# A Nanobody Against UPF0102 Protein G01um101424_129: Side Chains at the Interface

The target is the bacterial UPF0102 protein G01um101424_129, and the binder is a nanobody.

Target sequence: MPKVFTSEKQKIGEIGENIAVKFLVKQGFSILDRNYTKKWGEIDIIAEKDNKLYFIEVKSVSRLNLDDVSQETLDQYNPEDNMHPWKLKRLSRTIQTYLLSRNVPEEKEWQFDLLIVFLSLKDKNAKIKVVKDIIL

Starting nanobody sequence: QVQLQESGGGLVQSGGSLRLSCAASRNISSFYEMGWYRQAPGNQRELVASILRFDVIIYVDSVKGRFTISRDIAENTVYLQMNSLNPEDTAVYYCKGKLRENGERYSYWGKGTQVTVSS

Predicted structure:
């Protein structure tokens, strides 16, 4: 169920997550779950493609326009700048809970990705940077 | 070449304790995950406990409160302390390590050590 928005920041985050889902579907992913939540953490999107599980965190970044985003993204992105150890710890525990609770076989491949959604509400467009296979 | 060698298995009476050790031929801090798995006859190999990055420790429900996984970087060894053993813990126990080199993920298994719990 979509959450009821209580602030503009929450609306931007939900827009970004919806954009990420649409992007993933266009790339051939099947969406298995959204906002998988446990007491110790949350996974934004769980998806599957080619018999491989993808655990996905979405970070939304609002911009006036996107003309400079690709250069800034290419030159400066570092997973450590956007993913604190506390968050990685919680994600790791939550992913393991999912794998165990769903009896996912040990040989099943999975990875954790970060999707950064740069969006412009004015221009109604977005660009996505995928940071693949972050080790938890 | 990475080698993992388990030791500490054996025969123990129900209610007893054993401590398994897994010695690695490579610095264990280079593994982003190390863990213990077990396989009873006729069953699939299953996770028992693992240590991930940031000291995330995972146990399956059947061993919580009874087993403790730990590692000692100086001894280059991962341990599994098994207390309050019961016959259903009887299995071959395997050490597994996961590491990344040159952008590729690798998994390594030990040869296993038998744990037998008599009633």
């Amino acid at each position: 169920m979509p959450k009821v928005f209580t602030s503009e920041k929450q609306k931007i985050g939900e827009i970004g997550e919806n954009i990420a889902v649409k992007f993933l579907v266009k790339q051939g992913f099947s969406i298995l779950d959204r906002n998988y939540t446990k007491k110790w953490g949350e996974i934004d999107i769980i998806a599957e493609k080619d018999n491989k599980l993808y655990f996905i965190e979405v970070k939304s970044v609002s911009r006036l326009n996107l003309d400079d985003v690709s250069q800034e993204t290419l030159d400066q992105y570092n997973p450590e700048d956007n993913m604190h150890p506390w968050k990685l710890k919680r994600l790791s525990r939550t992913i393991q809970t999912y794998l165990l609770s769903r009896n996912v076989p040990e040989e099943k491949e999975w990875q954790f990705d970060l999707l950064i959604v740069f969006l412009s509400l004015k221009d109604k467009n977005a660009k996505i940077k995928v940071v693949k296979d972050i080790i938890l | 070449q990475v080698q993992l060698q388990e030791s500490g298995g054996g025969l123990v009476q129900s209610g007893g304790s054993l401590r398994l050790s897994c010695a690695a031929s490579r610095n264990i801090s280079s593994f982003y995950e190390m863990g213990w798995y077990r396989q009873a006859p006729g069953n699939q190999r299953e996770l028992v406990a693992s240590i991930l990055r940031f000291d995330v420790i995972i146990y399956v429900d059947s061993v919580k409160g009874r087993f403790t996984i730990s590692r000692d970087i100086a001894e280059n060894t991962v341990y599994l302390q098994m207390n309050s053993l019961n016959p259903e813990d009887t299995a071959v126990y395997y050490c597994k390590g996961k590491l990344r080199e040159n952008g590729e993920r690798y998994s390594y298994w030990g040869k296993g050590t038998q744990v037998t719990v008599s009633s």

Structures and changes in binding alike are computed by a model that judges predicted interfaces; nothing here is measured. Residues are numbered sequentially along each chain, not by an antibody scheme.

## Across CDR1, CDR2 and CDR3

The first design carries two replacements, Y32W in CDR1 and L52V in CDR2. It is strongly disfavored by the calculation, and the parent sequence stays as it is. In the parent, the binder's Tyr32 rests against the target's Ile135, and the binder's Leu52 lies against the target's Gln96. With Trp32 and Val52 the model no longer settles on a reliable placement, so neither contact can be counted on. One replacement enlarges a side chain and the other trims one; either change of size may upset the fit, and the pair cannot say which matters more.

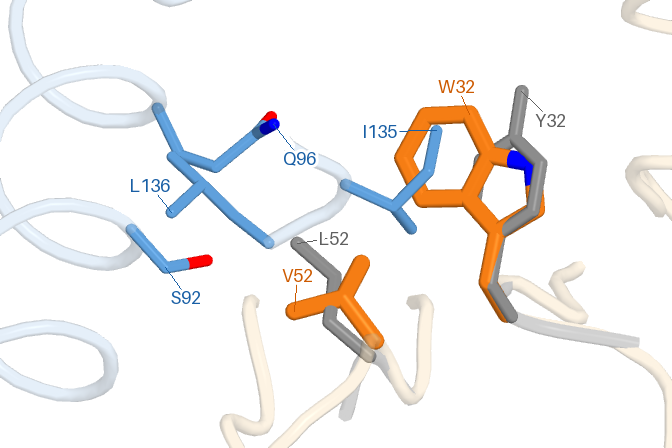
Y32W and L52V laid onto the earlier design's pose, with the old side chains in gray, the new ones in orange, and the target's Ser92, Gln96, Ile135 and Leu136 in blue. In every panel, a dashed line is a polar contact in that particular model; the text follows the consensus of the predictions, so the two can differ.

The next design pairs F54Y in CDR2 with R100Y in CDR3. Computed binding goes down by a large margin, and neither replacement is kept. Phe54 covers the target's Pro85, Leu88 and Lys89. Arg100 forms a salt bridge with Asp133, hydrogen-bonds to that residue's backbone and also touches Ile135. Tyr54 keeps an aromatic ring, while Tyr100 gives up a positive charge, but the modelled complex becomes too uncertain to show what either new side chain does. The contacts therefore leave the cause open.

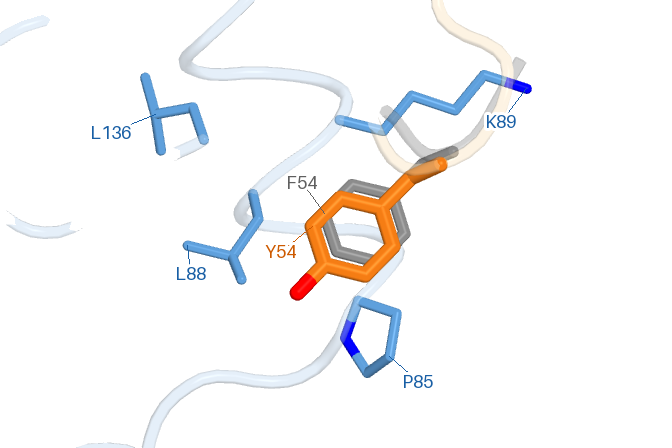
F54Y beside the target's Pro85, Leu88, Lys89 and Leu136.

I58T is a single replacement in CDR2. It is predicted to strengthen binding, and Thr58 joins the parent sequence. Ile58 sits against the target's Gln96; Thr58 instead meets Leu100. Nearby, the binder's Val56 now also reaches Ser92, and Arg53 adds a backbone-to-backbone hydrogen bond with Leu136. Not every shift looks helpful, since the binder's Glu33 comes close to the target's Glu106, and like charges repel. A reasonable inference is that the smaller Thr lets this part of CDR2 sit better against the target.

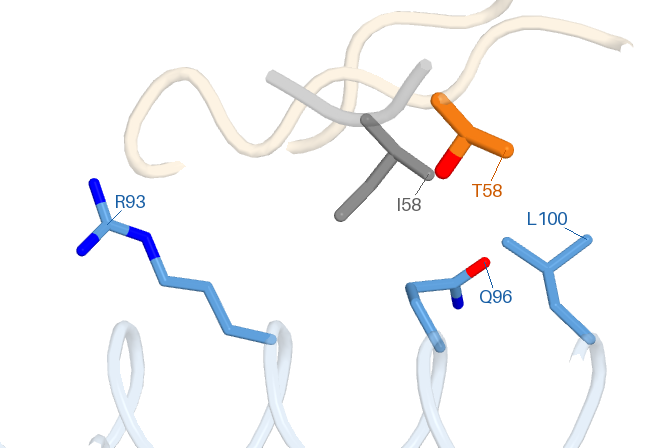
I58T with the target's Arg93, Gln96 and Leu100.

## The CDR2 tip and its neighbors

R53Y and T58N, both in CDR2, are tried together. The design is expected to be a weaker binder, so Arg53 and Thr58 remain. Arg53 makes a side-chain hydrogen bond to the backbone of the target's Ile135 and packs against Ile135 and Leu136. Tyr53 keeps the packing but loses that hydrogen bond, along with the backbone pairing to Leu136. Asn58, for its part, gains a hydrogen bond to Gln96 and still touches Leu100. The losses at position 53 may outweigh the gain at 58, though the two effects are not separated.

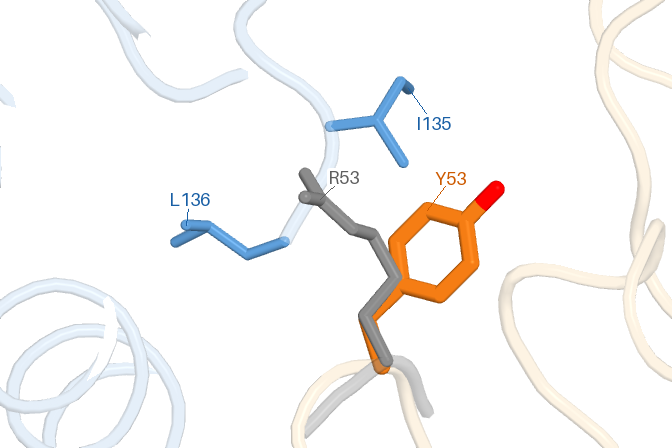
R53Y against the target's Ile135 and Leu136.

Another CDR2 pair, F54H with V56T, is heavily disfavored by the calculation, and the parent sequence is unchanged. Phe54 lies over Pro85, Leu88 and Lys89, while Val56 touches Lys89, Ser92 and Arg93. No dependable pose emerges for His54 or Thr56. His is smaller and more polar than Phe, and Thr is more polar than Val, so weaker nonpolar contact is a plausible reason.

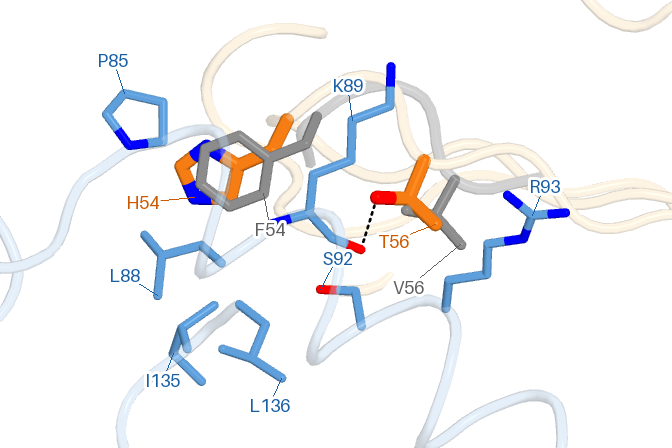
F54H and V56T near the target's Pro85, Leu88, Lys89, Ser92, Arg93, Ile135 and Leu136.

The following design joins Y32H in CDR1 to F54E in CDR2. It is predicted to weaken binding greatly, and both replacements are dropped. Before the change, Tyr32 covers the target's Ile135 and Phe54 covers Pro85, Leu88 and Lys89. Afterward the model cannot place the interface with confidence. Glu54 could in principle attract the positively charged Lys89, but it is a poor substitute for an aromatic ring beside Pro85 and Leu88, which may be part of the trouble. The share owed to His32 is unknown.

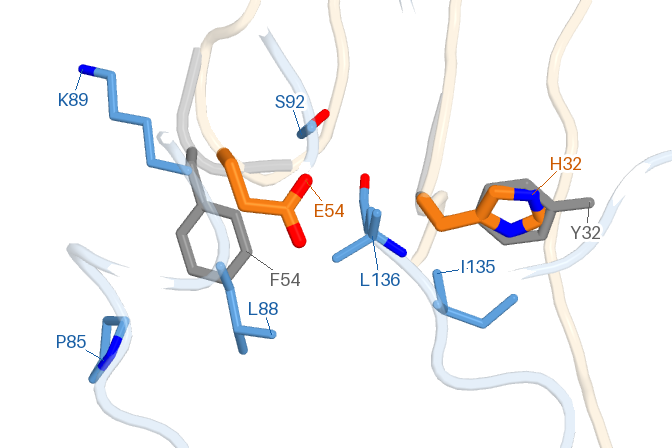
Y32H and F54E laid onto the earlier design's pose, near the target's Pro85, Leu88, Lys89, Ser92, Ile135 and Leu136.

R53S comes alone. Computed binding goes down sharply, and Arg53 stays in the parent sequence. Because nothing else changes, the loss belongs to this position. Arg53 hydrogen-bonds to the backbone of Ile135 and packs on both Ile135 and Leu136; with Ser53, the modelled interface is no longer reliable. Ser is short and uncharged, so it probably cannot replace the reach of Arg.

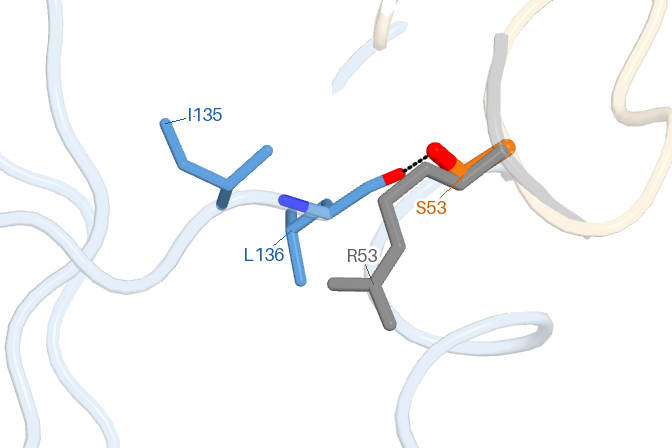
R53S beside the target's Ile135 and Leu136.

## CDR3 at Asp133, and the loops beside it

R100K, a single CDR3 replacement, leaves computed binding about where it was, and the parent sequence keeps Arg100. Lys100 preserves the salt bridge with the target's Asp133, the hydrogen bond to its backbone and the packing on Ile135. The binder's Glu33 also no longer crowds Glu106, although no clear benefit follows. The near-tie makes sense if the shared positive charge does most of the work that either side chain does here.

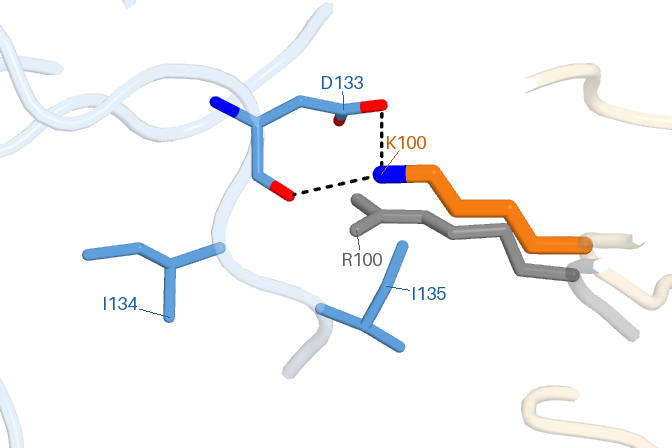
R100K with the target's Asp133, Ile134 and Ile135.

L52R and F54Y are now combined in CDR2. The pair is favored by the calculation, and both replacements enter the parent sequence. Leu52 makes only slight contact with Ser92, Gln96 and Leu136, whereas Arg52 packs on Gln96 and hydrogen-bonds to it. Tyr54 keeps the contacts of Phe54 with Pro85, Leu88 and Lys89. Arg53 loses its backbone pairing with Leu136, evidently at no net cost. The polar match between Arg52 and Gln96 may help, but this design does not divide the credit between the two positions.

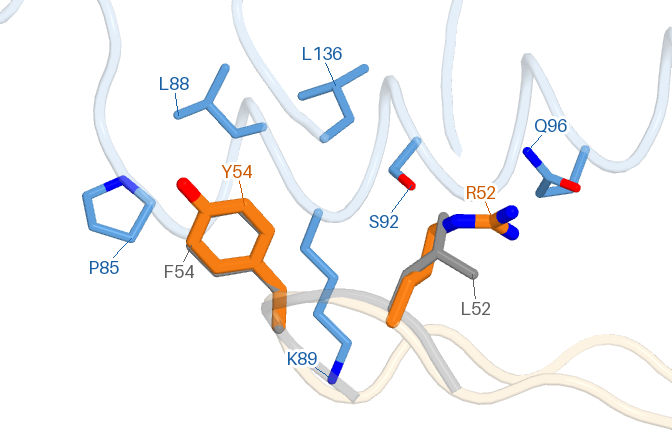
L52R and F54Y with the target's Pro85, Leu88, Lys89, Ser92, Gln96 and Leu136.

Next come E33Y in CDR1 and R100Y in CDR3. The design is expected to be a stronger binder, so Tyr33 and Tyr100 are carried forward. On paper the contacts thin out: Tyr100 keeps its packing on Ile135 but gives up the salt bridge and hydrogen bond to Asp133, Arg52 loses its hydrogen bond to Gln96, and the binder's Lys98 loses a salt bridge with Glu106. Tyr33 replaces a residue with no steady contact and only grazes Glu106. Removing a negative charge from the neighborhood of acidic Glu106 may help, but the contacts do not fully explain the gain, and the pair leaves the credit shared.

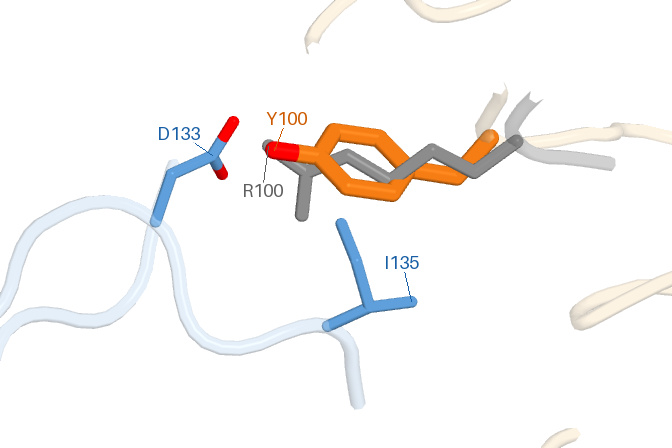
R100Y beside the target's Asp133 and Ile135.

## CDR2 along the target's helices, with CDR1 alongside

Y32H returns, this time with T58G. Binding is predicted to weaken greatly, and the parent sequence is retained. His32 still touches the target's Ile135. Gly58, however, loses Leu100 and barely meets Gln96, and Arg52 also lets go of Gln96. Since Gly has no side chain, an emptier contact at position 58 is one likely contributor; His32 may be another.

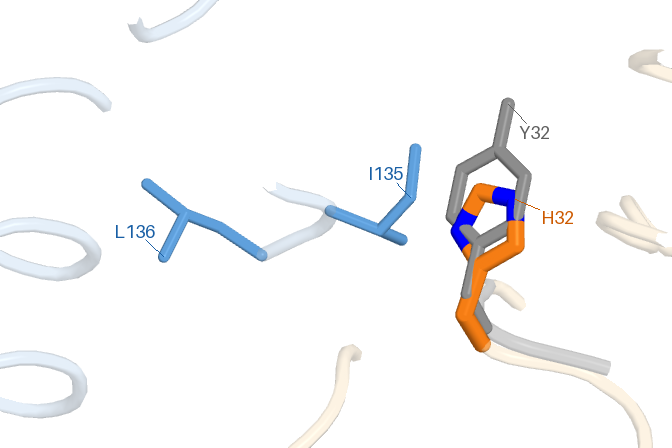
Y32H near the target's Ile135 and Leu136.

Y54L in CDR2 and Y100W in CDR3 form the next design. It is disfavored by the calculation, and Tyr stays at both positions. Leu54 still packs on Leu88 and Lys89, and its backbone gains a hydrogen bond to Lys89, but contact with Pro85 disappears. Trp100 continues to pack on Ile135, as Tyr100 does. Losing the aromatic ring at 54 may account for some of the drop, although the change at 100 cannot be excluded.

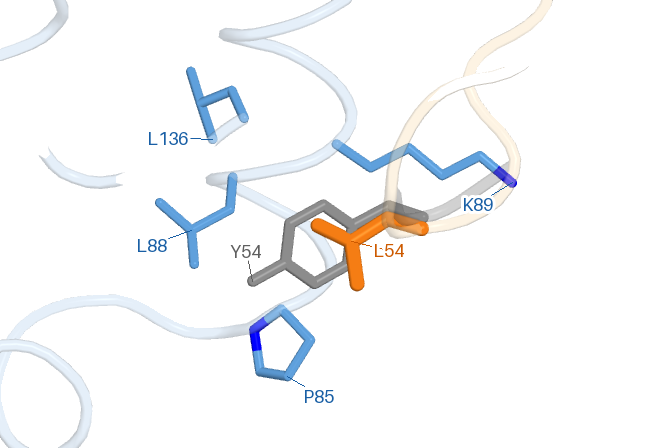
Y54L with the target's Pro85, Leu88, Lys89 and Leu136.

With V56I alone, computed binding goes down, and Val56 is kept. Ile56 still packs on Lys89 and Arg93 but loses the target's Ser92. The two side chains are equally nonpolar, so the extra bulk of Ile is the likelier problem. As a single replacement, it ties the loss directly to position 56.

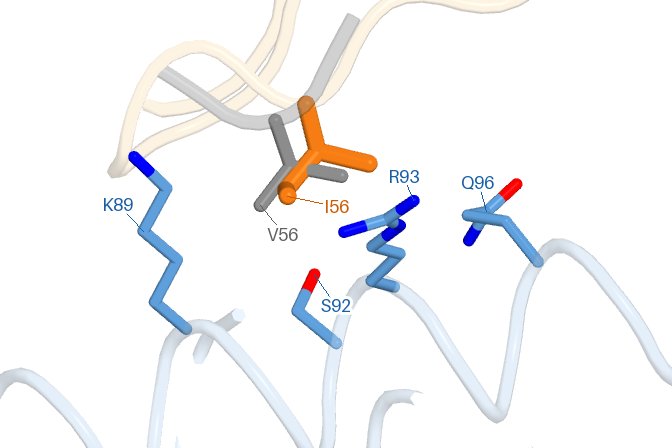
V56I beside the target's Lys89, Ser92, Arg93 and Gln96.

Y33A in CDR1 is joined by Y54W in CDR2. Predicted binding is essentially unchanged, and the parent sequence stands. Ala33 has no steady contact, but Tyr33 offers little more than a graze of Glu106. Trp54 trades Pro85 for Leu136, keeps Leu88 and Lys89, and gains a hydrogen bond from its backbone to Lys89. The Lys98 salt bridge with Glu106 also reappears. Trp is another large aromatic side chain, which may be why position 54 seems to tolerate it, though two opposing effects could also cancel.

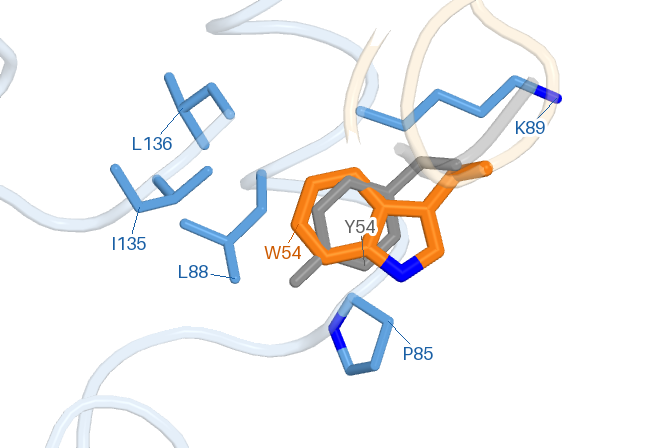
Y54W near the target's Pro85, Leu88, Lys89, Ile135 and Leu136.

Y32V in CDR1 and V56E in CDR2 make up another pair. The calculation disfavors it by a wide margin, and neither is carried forward. Tyr32 normally meets Ile135, and Val56 sits among Lys89, Ser92 and Arg93. One might hope that Glu56 would attract the positive Lys89 and Arg93, yet the predicted complex loses its definition. Placing a charge where a small nonpolar side chain packs may be costly, and Val32 also lacks the ring of Tyr. The pair does not apportion the damage.

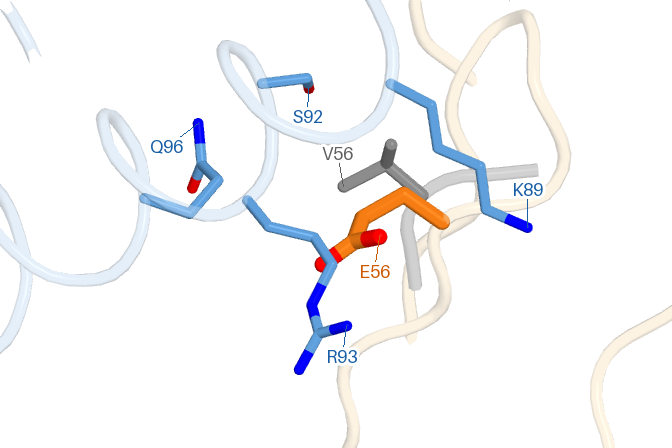
V56E with the target's Lys89, Ser92, Arg93 and Gln96.

R52L and T58I restore the starting residues at two CDR2 positions. The design is expected to be a weaker binder, and Arg52 and Thr58 remain. Leu52 still packs on the target's Gln96, while Ile58 moves from Leu100 back to Gln96. Lys98 regains its salt bridge with Glu106, but Arg53 loses its packing on Ile135. The bulkier Ile58 is a plausible culprit, in keeping with the gain when I58T was made alone; the effect of Leu52 is not isolated.

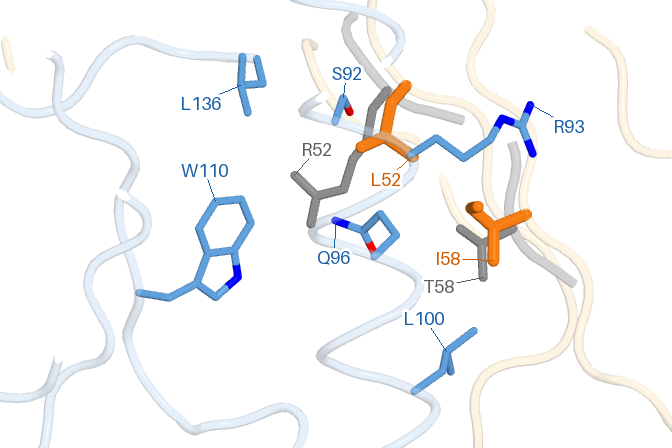
R52L and T58I with the target's Ser92, Arg93, Gln96, Leu100, Trp110 and Leu136.

Y32F in CDR1 accompanies R52K in CDR2. This pair is predicted to weaken binding severely, so the parent sequence does not change. Both replacements look mild: Phe32 keeps the ring of Tyr without its hydroxyl, and Lys52 keeps the positive charge of Arg. Even so, the contacts with Ile135 and Gln96 can no longer be assigned with confidence. The contacts do not explain so large a drop.

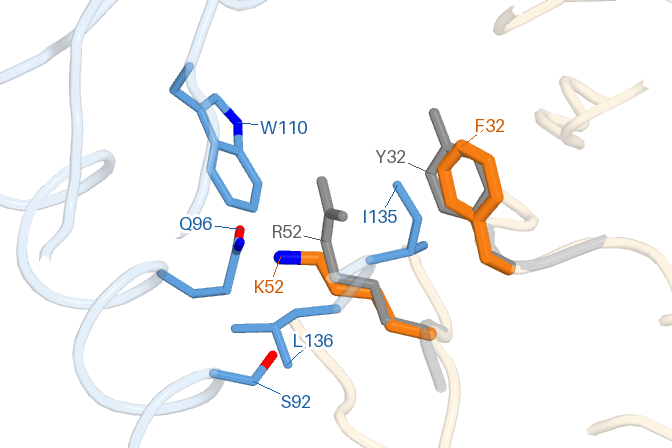
Y32F and R52K laid onto the earlier design's pose, near the target's Ser92, Gln96, Trp110, Ile135 and Leu136.

## The best design as a whole

The overall best is the parent sequence carrying E33Y, L52R, F54Y, I58T and R100Y. It is expected to be a far stronger binder than the starting nanobody, and its interface is modelled with confidence.

Best nanobody sequence: QVQLQESGGGLVQSGGSLRLSCAASRNISSFYYMGWYRQAPGNQRELVASIRRYDVITYVDSVKGRFTISRDIAENTVYLQMNSLNPEDTAVYYCKGKLYENGERYSYWGKGTQVTVSS

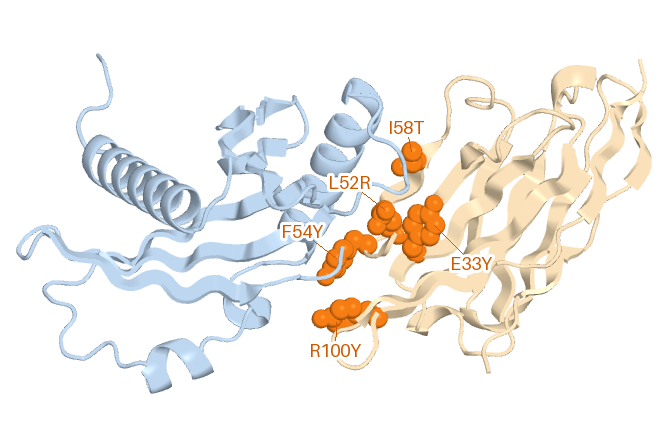
The whole final complex, with the target in pale blue, the binder in pale orange, and the side chains that differ from the start as orange spheres.

## What this target wants from a binder

The predictions favor a CDR2 that lies along the target's helices. Position 54 calls for a large aromatic side chain over Leu88 and Lys89: Tyr serves in the best design, and Trp appears tolerable. Leu, His and Glu all fare worse there, though always with a second replacement. Position 56 favors compact, nonpolar Val; Ile alone is worse, and the pairs containing Thr or Glu fail badly. Position 58 favors Thr over Ile, while Asn and Gly appear only in losing pairs. At position 52, Arg beside Gln96 belongs to a favored pair, but its own contribution is never isolated.

Near the target's Ile135, the clearest advice is to keep Arg53, which combines packing with a hydrogen bond to the backbone; Ser alone is very costly. Tyr32 also looks worth keeping, since every design that alters it falls sharply, but each changes a second position too.

Position 100 depends on context. Lys matches Arg, and Tyr is part of both a failed early pair and a later favored one, so a salt bridge to Asp133 from this position does not seem essential. At position 33, a neutral residue seems a sensible choice near Glu106. Tyr37 and Lys96, which contact Glu106, and Arg105, which pairs with Asp133, are never varied; keeping them is prudent, but their importance is untested.

Above all, the predictions advise against trimming Arg53, adding bulk at position 56, or judging a design by its number of contacts alone.